Interviewer: What is the target, and where is the site?

Designer: It is the protease YdeA from Bacillota, possibly just one domain. The site combines helices and loops, with hydrophobic patches beside acidic residues.

Interviewer: The target sequence is: MKNALFLLLDQFADWEGAYLSSTLNQSEIWSVKTISVEEKVVSLGGFSVLVDYIIGAETENYDLLIMIGGNSWNNDRNDLLEFVKKAFGKGIPVGAICGAVDYLAKNGFLNSYKHTGNSVYLWDEYKCYTAANKFVEKQAVKDGKLVTANGTAPHEFTELVLELIEFDTPENIEKAMFMNKYGFYNYCEKYGNPFL

The starting nanobody is: QVQLVESGGGLVQTGDSLRLSCAASGRTFSSYDMGWFRQAPGKERELVAAISGSGANTYYADFAKGRFTISRDNAKNMLYLRMSSLKPEDTAVYYCAAKLWVGFFIQKGKYDYWGQGTQVTVSS

Folding the sequences together gives this model.
Amino acid sequence: MKNALFLLLDQFADWEGAYLSSTLNQSEIWSVKTISVEEKVVSLGGFSVLVDYIIGAETENYDLLIMIGGNSWNNDRNDLLEFVKKAFGKGIPVGAICGAVDYLAKNGFLNSYKHTGNSVYLWDEYKCYTAANKFVEKQAVKDGKLVTANGTAPHEFTELVLELIEFDTPENIEKAMFMNKYGFYNYCEKYGNPFL
Amino acid sequence: QVQLVESGGGLVQTGDSLRLSCAASGRTFSSYDMGWFRQAPGKERELVAAISGSGANTYYADFAKGRFTISRDNAKNMLYLRMSSLKPEDTAVYYCAAKLWVGFFIQKGKYDYWGQGTQVTVSS
Repeated sequence: MKNALFLLLDQFADWEGAYLSSTLNQSEIWSVKTISVEEKVVSLGGFSVLVDYIIGAETENYDLLIMIGGNSWNNDRNDLLEFVKKAFGKGIPVGAICGAVDYLAKNGFLNSYKHTGNSVYLWDEYKCYTAANKFVEKQAVKDGKLVTANGTAPHEFTELVLELIEFDTPENIEKAMFMNKYGFYNYCEKYGNPFL
Repeated sequence: QVQLVESGGGLVQTGDSLRLSCAASGRTFSSYDMGWFRQAPGKERELVAAISGSGANTYYADFAKGRFTISRDNAKNMLYLRMSSLKPEDTAVYYCAAKLWVGFFIQKGKYDYWGQGTQVTVSS
């Protein structure tokens, strides 16, 4: 069983991870687990979530780190920084969206990657960020083992993460993402009814 | 629609190896995620192994790890299960199953197309 670890801080953006987590956790191959700096977080959508792990406690090995955005990423905790450093140091695939990308920029994690985010102009004061020339104005960007996305791009984020981990064929991923973004009836018009 | 036909079952002895095959016809085979299931008398059908459409990702039930290997040949529209170190507990009808991933219609353990099954009997 491959494990995807979703890092959810308080006030996390529900929509940013919803398509990805549900796709992963409904597969035969992947399992979704949650981690935070605290036991319980409340989403921007008002959902209370008891996470599976707290940073600093012993966790199972994992194969994918997903950093969901929200309003709590202006965060100076050393344990959080060390956790993220460890994931990058071990070469674990990482997906980050919205405010989580701001965090990666602020702490110098983006400097060797093509990347995107909410806006590079938000990062003018980030002393550790030296890679503005690698910022790409797209909804989501995959480079190496990193996917970064704008907070408005849950579908593009999901697609590139699934491609990064080779979840399925590129064709199957594309069709599934089309269904999620444009709906069943538009899917049928383009690809035919999959149940007939 | 995809049609699935299993073959390669039979009577074997404890410790033997056996290779099951599943021939697929109909729609493009690589569009389907595939699985092998088994059902022993009086038990629920259970997943043995699963493989993604590309073949890049596999899953094995705990009882199958280290003994069974799932593989696919998309050029020949074939799914395989190689079973080694067989035990009497592996006695079951083995089914080939397929599902098409179509966005929000994905559900763990739910497969849309099934073969008729092939009997595997492992004697002491």

How should I read your answers?

Designer: All structures and binding effects come from prediction, not laboratory testing. Numbering is sequential along each chain, not an antibody scheme. Swaps are always in the binder, and each variant is compared with the working design, the best so far.

Interviewer: Does F105L, in CDR3, improve recognition?

Designer: No, predicted recognition worsens. F105 packs against the target's M179 and F195, and the variant has no reliable pose. Leucine may cover that greasy patch less well than a ring.

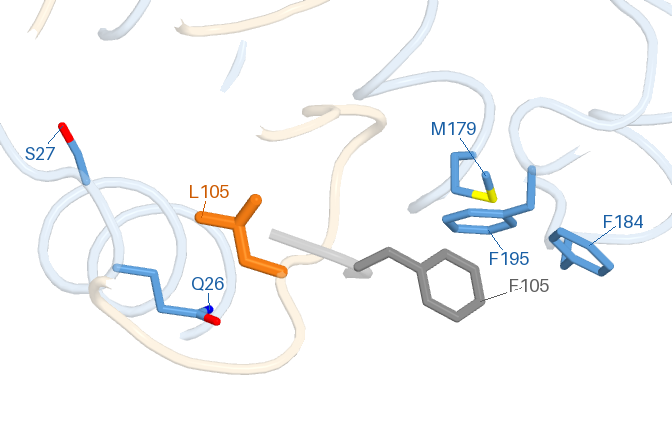
F105L near target M179, F184 and F195, with the old side chain gray, the new one orange and target residues blue. These views use one predicted model apiece and draw its polar contacts as dashes; the text follows the consensus of the predictions, so the two can differ.

Interviewer: How would you classify K108R?

Designer: Affinity-reducing, by prediction. This CDR3 lysine hydrogen-bonds to target N25 and Q26 and lies along S27 and E28. Arginine keeps the charge but yields no dependable pose, perhaps because its broader tip fits poorly.

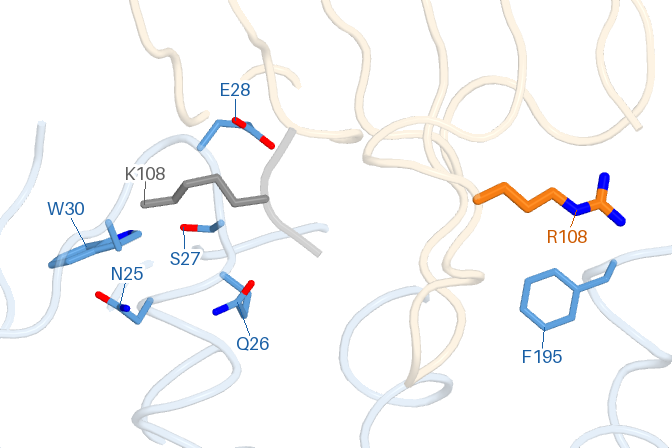
K108R overlaid on the earlier pose, near target N25 through E28.

Interviewer: Does G103D make the binder stick better?

Designer: No, modelled binding is worse, with no settled placement. The CDR3 glycine grazes target A176, M179 and N180, where aspartate probably brings unwelcome bulk and charge.

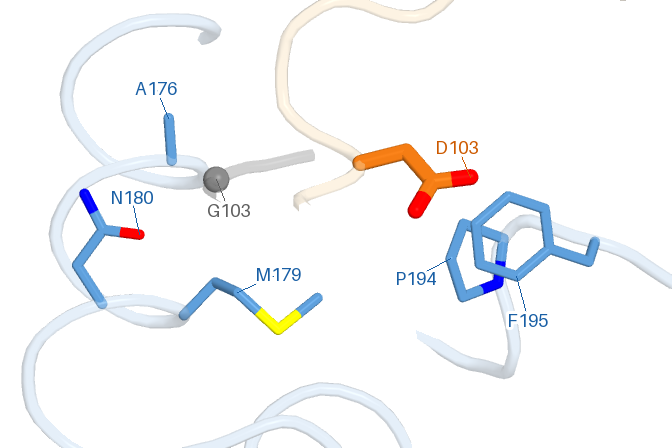
G103D overlaid on the earlier pose, near target A176, M179 and N180.

Interviewer: Does binding go down with S54I/V102A/Q107V?

Designer: Yes, sharply in the prediction. S54 in CDR2 rests on target T169. In CDR3, V102 meets target Y187 and P194, while Q107 skims Q26 and E28. Without a trustworthy pose, I cannot apportion blame.

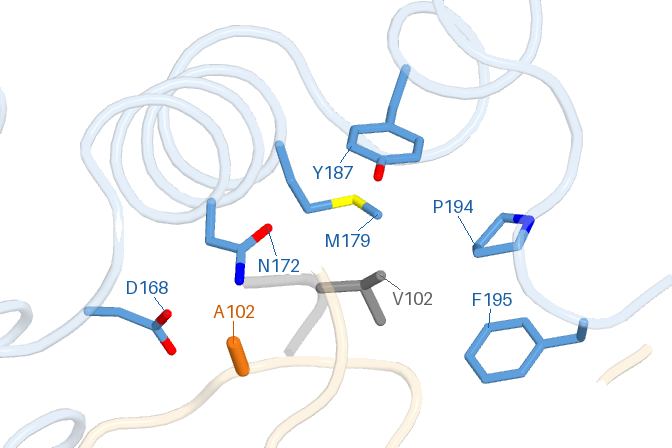
V102A overlaid on the earlier pose, near target Y187 and P194.

Interviewer: Does R27S/S30Y, in CDR1, leave affinity intact?

Designer: Yes, predicted affinity is about the same, so the starting design stays. Position 27 has no consistent contact either way. Position 30 trades a backbone hydrogen bond to target N172 for bonding and packing with E171, apparently an even exchange.

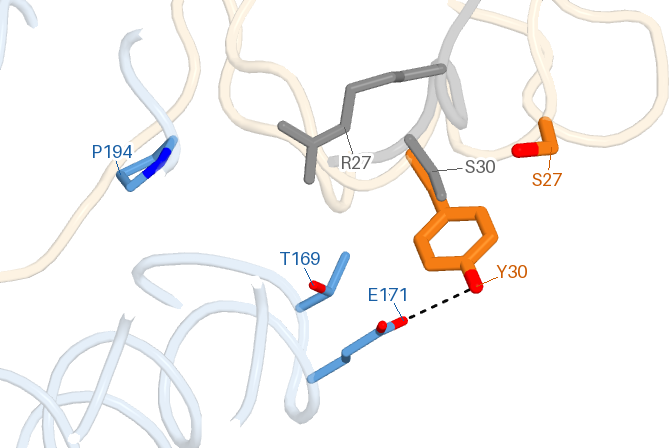
S30Y and R27S with target T169, E171 and P194.

Interviewer: Is recognition better with W101I/I106L?

Designer: No, it is predicted to worsen, and the pose is uncertain. In CDR3, W101 nestles among target residues including T23, L162, F167, I173 and A176, while I106 touches Q26. Losing the large ring is the likelier cause, though neither swap is isolated.

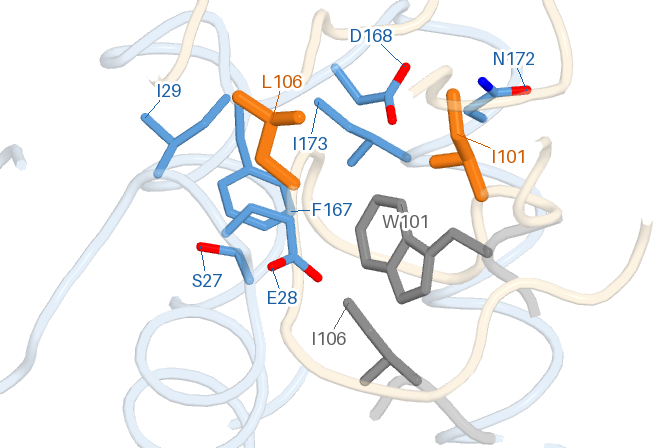
W101I and I106L overlaid on the earlier pose, near target E28, F167 and I173.

Interviewer: Where does S52G/I106T fall?

Designer: It is predicted to enhance affinity and becomes the working design. Position 52 in CDR2 still only brushes target I29 and F167, and T106 loses isoleucine's packing on Q26. Elsewhere, binder S54 gains a hydrogen bond to the target's E166 backbone, and binder L100 reaches F195, though some other contacts go. Smaller side chains may let the loops settle differently.

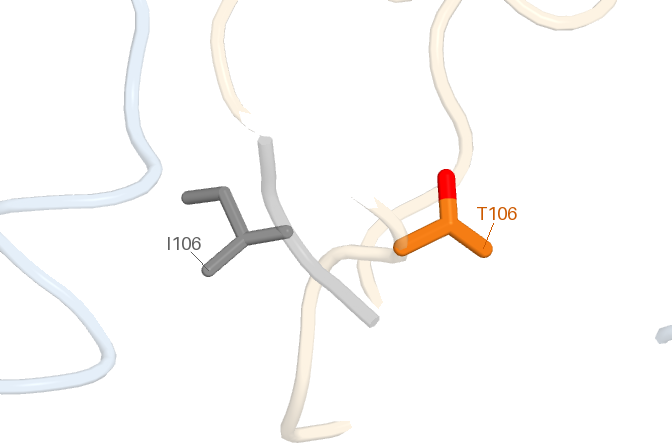
I106T, with the old binder overlaid on the new pose and no target residue close enough to draw.

Interviewer: Does Y111W help it stick?

Designer: Yes, computed binding improves, and the swap carries forward. Both CDR3 rings pack against target E28. Tryptophan may offer it a broader surface, but the contacts do not clearly explain the gain.

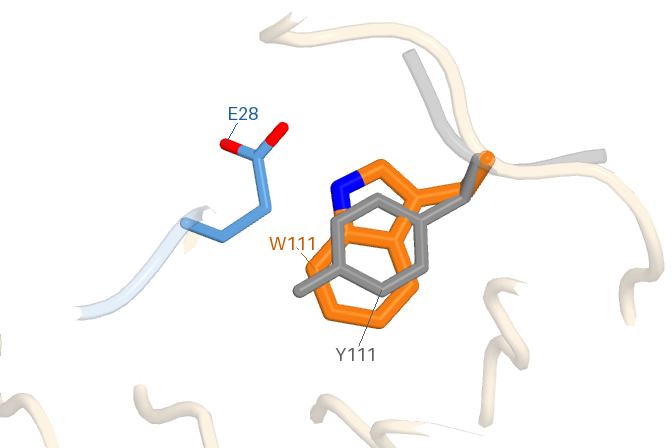
Y111W beside target E28.

Interviewer: Does L100R lower binding?

Designer: Yes, it is expected to fall. This CDR3 leucine packs on target P194 and F195, whereas arginine hardly reaches P194. Neighbouring W101 loses packing too. A charged tip seems ill suited to this nonpolar patch.

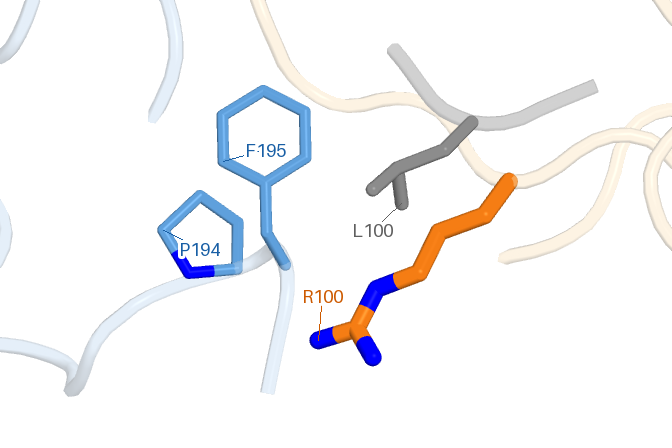
L100R beside target P194 and F195.

Interviewer: Is affinity preserved with S30R/V102I/G103I?

Designer: No, modelled affinity drops. R30 keeps the backbone bond to target N172. I102 leaves target M179 and P194 for N172, K175 and A176, while I103 takes up P194 and F195. The added bulk may push CDR3 into a poorer arrangement.

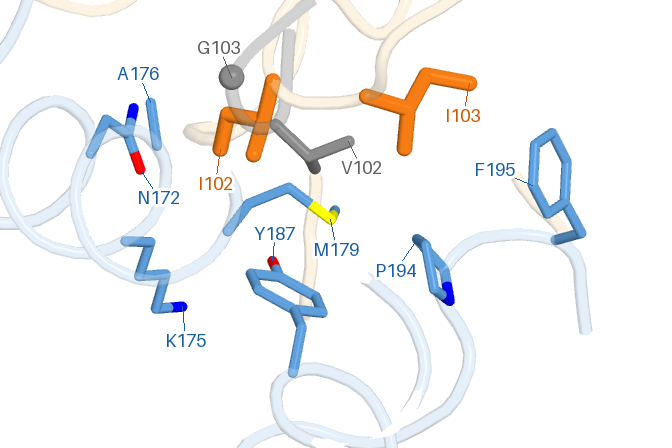
V102I and G103I near target K175, A176, P194 and F195.

Interviewer: Does G103D/K110H improve recognition?

Designer: No, predicted recognition is far worse, with no credible pose. K110 in CDR3 only grazes target E28, though histidine would weaken any charge attraction. G103D is already unfavourable alone in the starting design, so it is a plausible contributor.

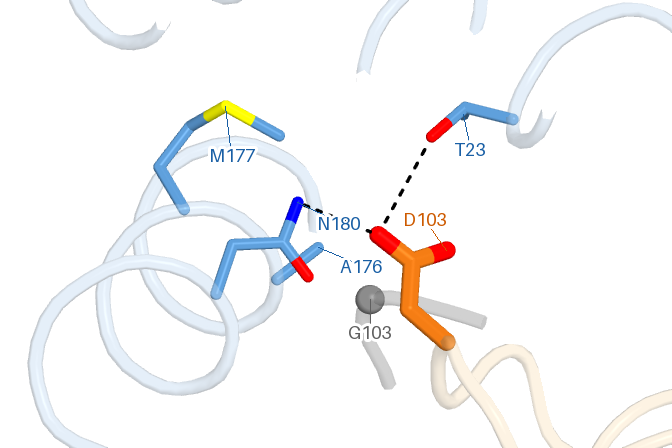
G103D near target T23, A176 and N180.

Interviewer: How do you classify S54H/Y59P/F104W?

Designer: Affinity-reducing in the model. H54 loses serine's bond to the target's E166 backbone. P59 in CDR2 keeps target I29 but loses M1, and has no backbone NH to donate. W104 in CDR3 keeps target F195 but exchanges M179 for F184. Any of these could contribute.

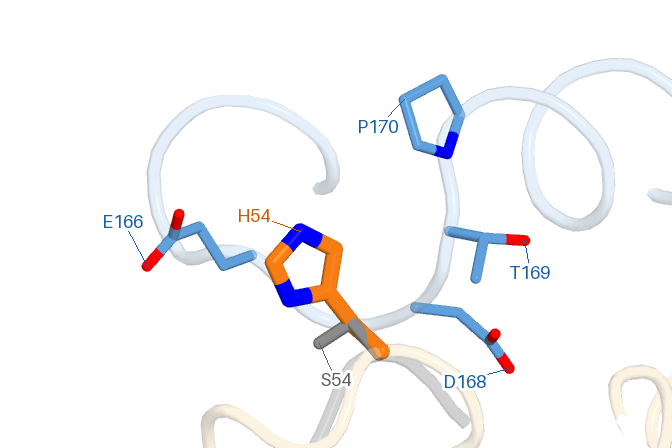
S54H near target E166, D168 and T169.

Interviewer: Does N57L make it stick better?

Designer: No, predicted binding is much worse, and no convincing pose emerges. This CDR2 asparagine hydrogen-bonds to the backbone of target I165 and E166. Leucine is similar in size but cannot make those bonds, which probably explains the loss.

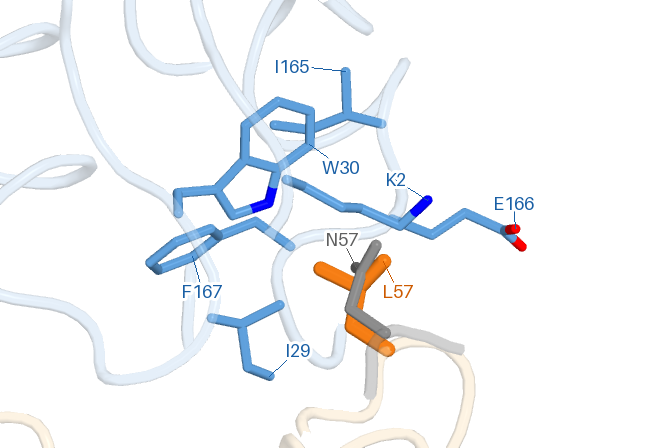
N57L near target K2, I29, I165 and E166.

Interviewer: Does binding fall after G109A?

Designer: Yes, steeply in the model. The CDR3 glycine's backbone hydrogen-bonds to target E28, while alanine holds no stable contact. Even a methyl group may crowd this turn or change its shape.

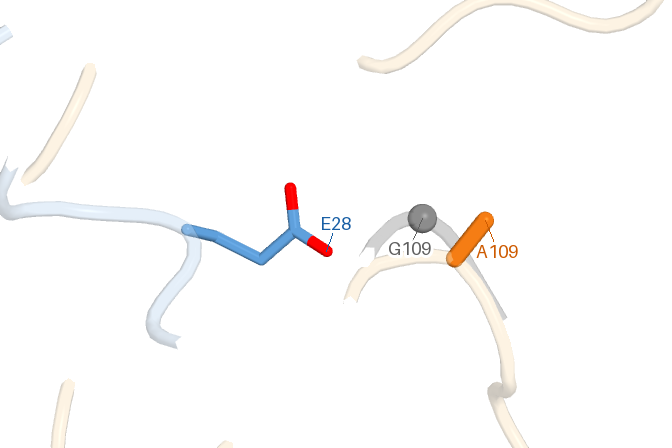
G109A beside target E28.

Interviewer: Does A56N/V102F/G103H leave affinity intact?

Designer: No, computed affinity declines. Position 56 in CDR2 loses its packing on target E166. F102 leaves target P194 and gains K175 and A176, while H103 meets F195. This resembles the shift with two isoleucines, again suggesting crowding.

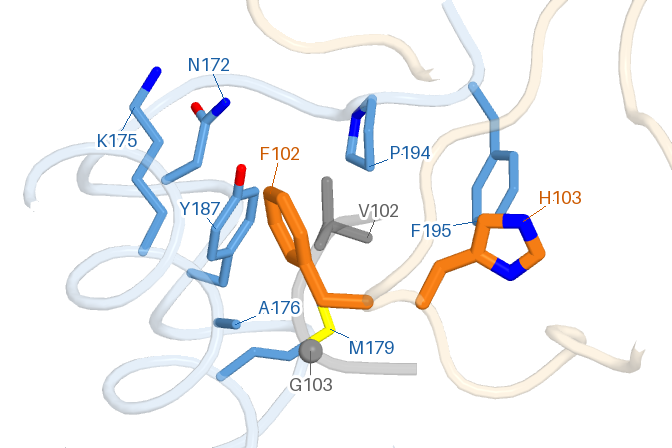
V102F and G103H near target K175, A176 and F195.

Interviewer: Is recognition improved by S31R/G103M?

Designer: No, it worsens in the prediction. R31 in CDR1 makes only glancing contacts. M103 packs on target T23 and N180, but binder W101 loses L162 and I173. Filling the space beside glycine may unseat the tryptophan.

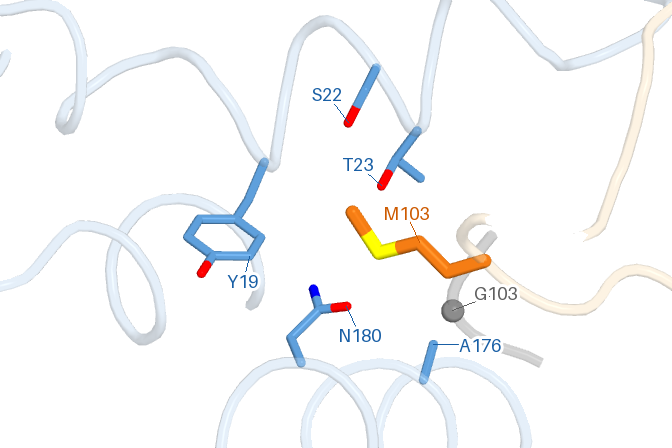
G103M near target T23, A176 and N180.

Interviewer: Which class fits S54E/G103A?

Designer: Strongly affinity-reducing, by prediction. E54 loses the bond to target E166 and puts a negative charge against D168. A103 packs on target A176 and M179, while binder L100 and W101 each lose some packing. Repulsion and crowding are both plausible.

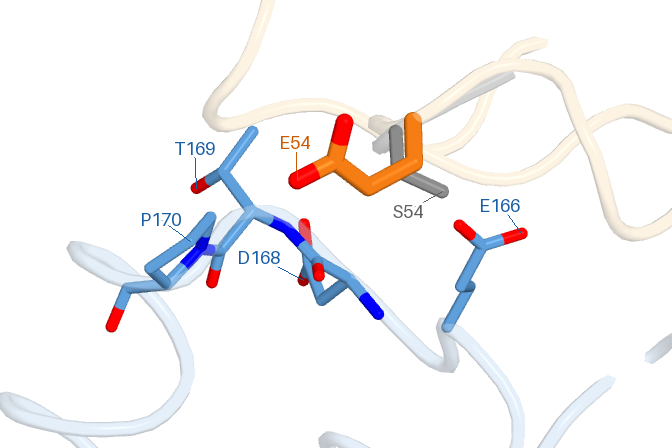
S54E near target E166, D168 and T169.

Interviewer: Does S54A/Y59N/V102T help it stick?

Designer: Yes, predicted binding improves, and all three swaps are kept. N59 still packs on target M1 and I29 and adds hydrogen bonds to the backbone of M1 and E28. A54 stays against target D168 and T169 without serine's bond, so that bond seems dispensable. T102 keeps only target P194. The new bonds could explain the gain, but no swap is tested alone.

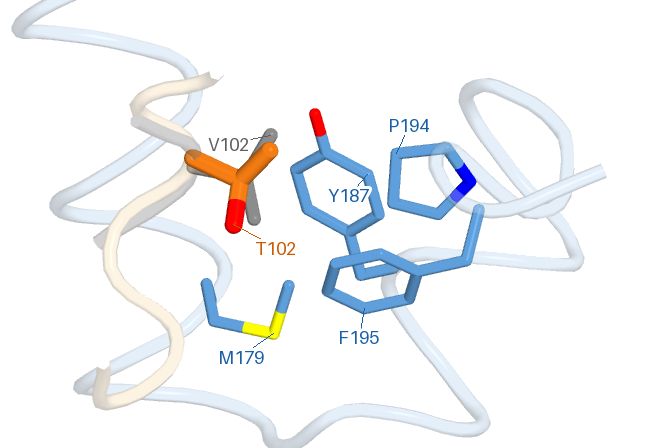
V102T near target M179, Y187 and P194.

Interviewer: Which design is best overall?

Designer: That one, carrying S52G/S54A/Y59N/V102T/I106T/Y111W. It is predicted to bind far better than the start, with moderate confidence in its interface.

Its sequence is: QVQLVESGGGLVQTGDSLRLSCAASGRTFSSYDMGWFRQAPGKERELVAAIGGAGANTNYADFAKGRFTISRDNAKNMLYLRMSSLKPEDTAVYYCAAKLWTGFFTQKGKWDYWGQGTQVTVSS

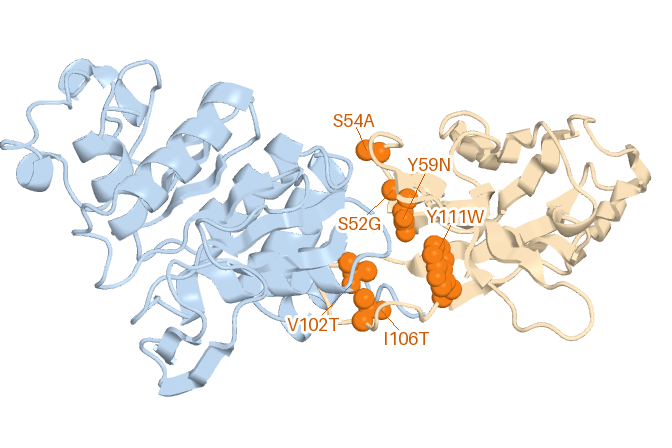
The final complex, with the target pale blue, the binder pale orange and side chains changed from the start as orange spheres.

Interviewer: What does this target want from a binder?

Designer: The predictions favor a hydrophobic CDR3 centre: W101 among the target's L162, F167 and I173, with L100 and F104 against the patch around target F195. Phenylalanine also beats leucine at 105 in the starting design.

Around that centre, they favor hydrogen bonds to the target's backbone, from N57, K108 and probably N59. Target E28 is held by a salt bridge from binder K99, the backbone of G109 and the ring of W111.

They favor keeping glycine at 109 and 103, although only aspartate is tried alone at 103. Small, uncharged residues appear to suit 54, and modest size suits 102. Avoid arginine at 100 or 108, leucine at 57, and probably acidic groups facing target D168.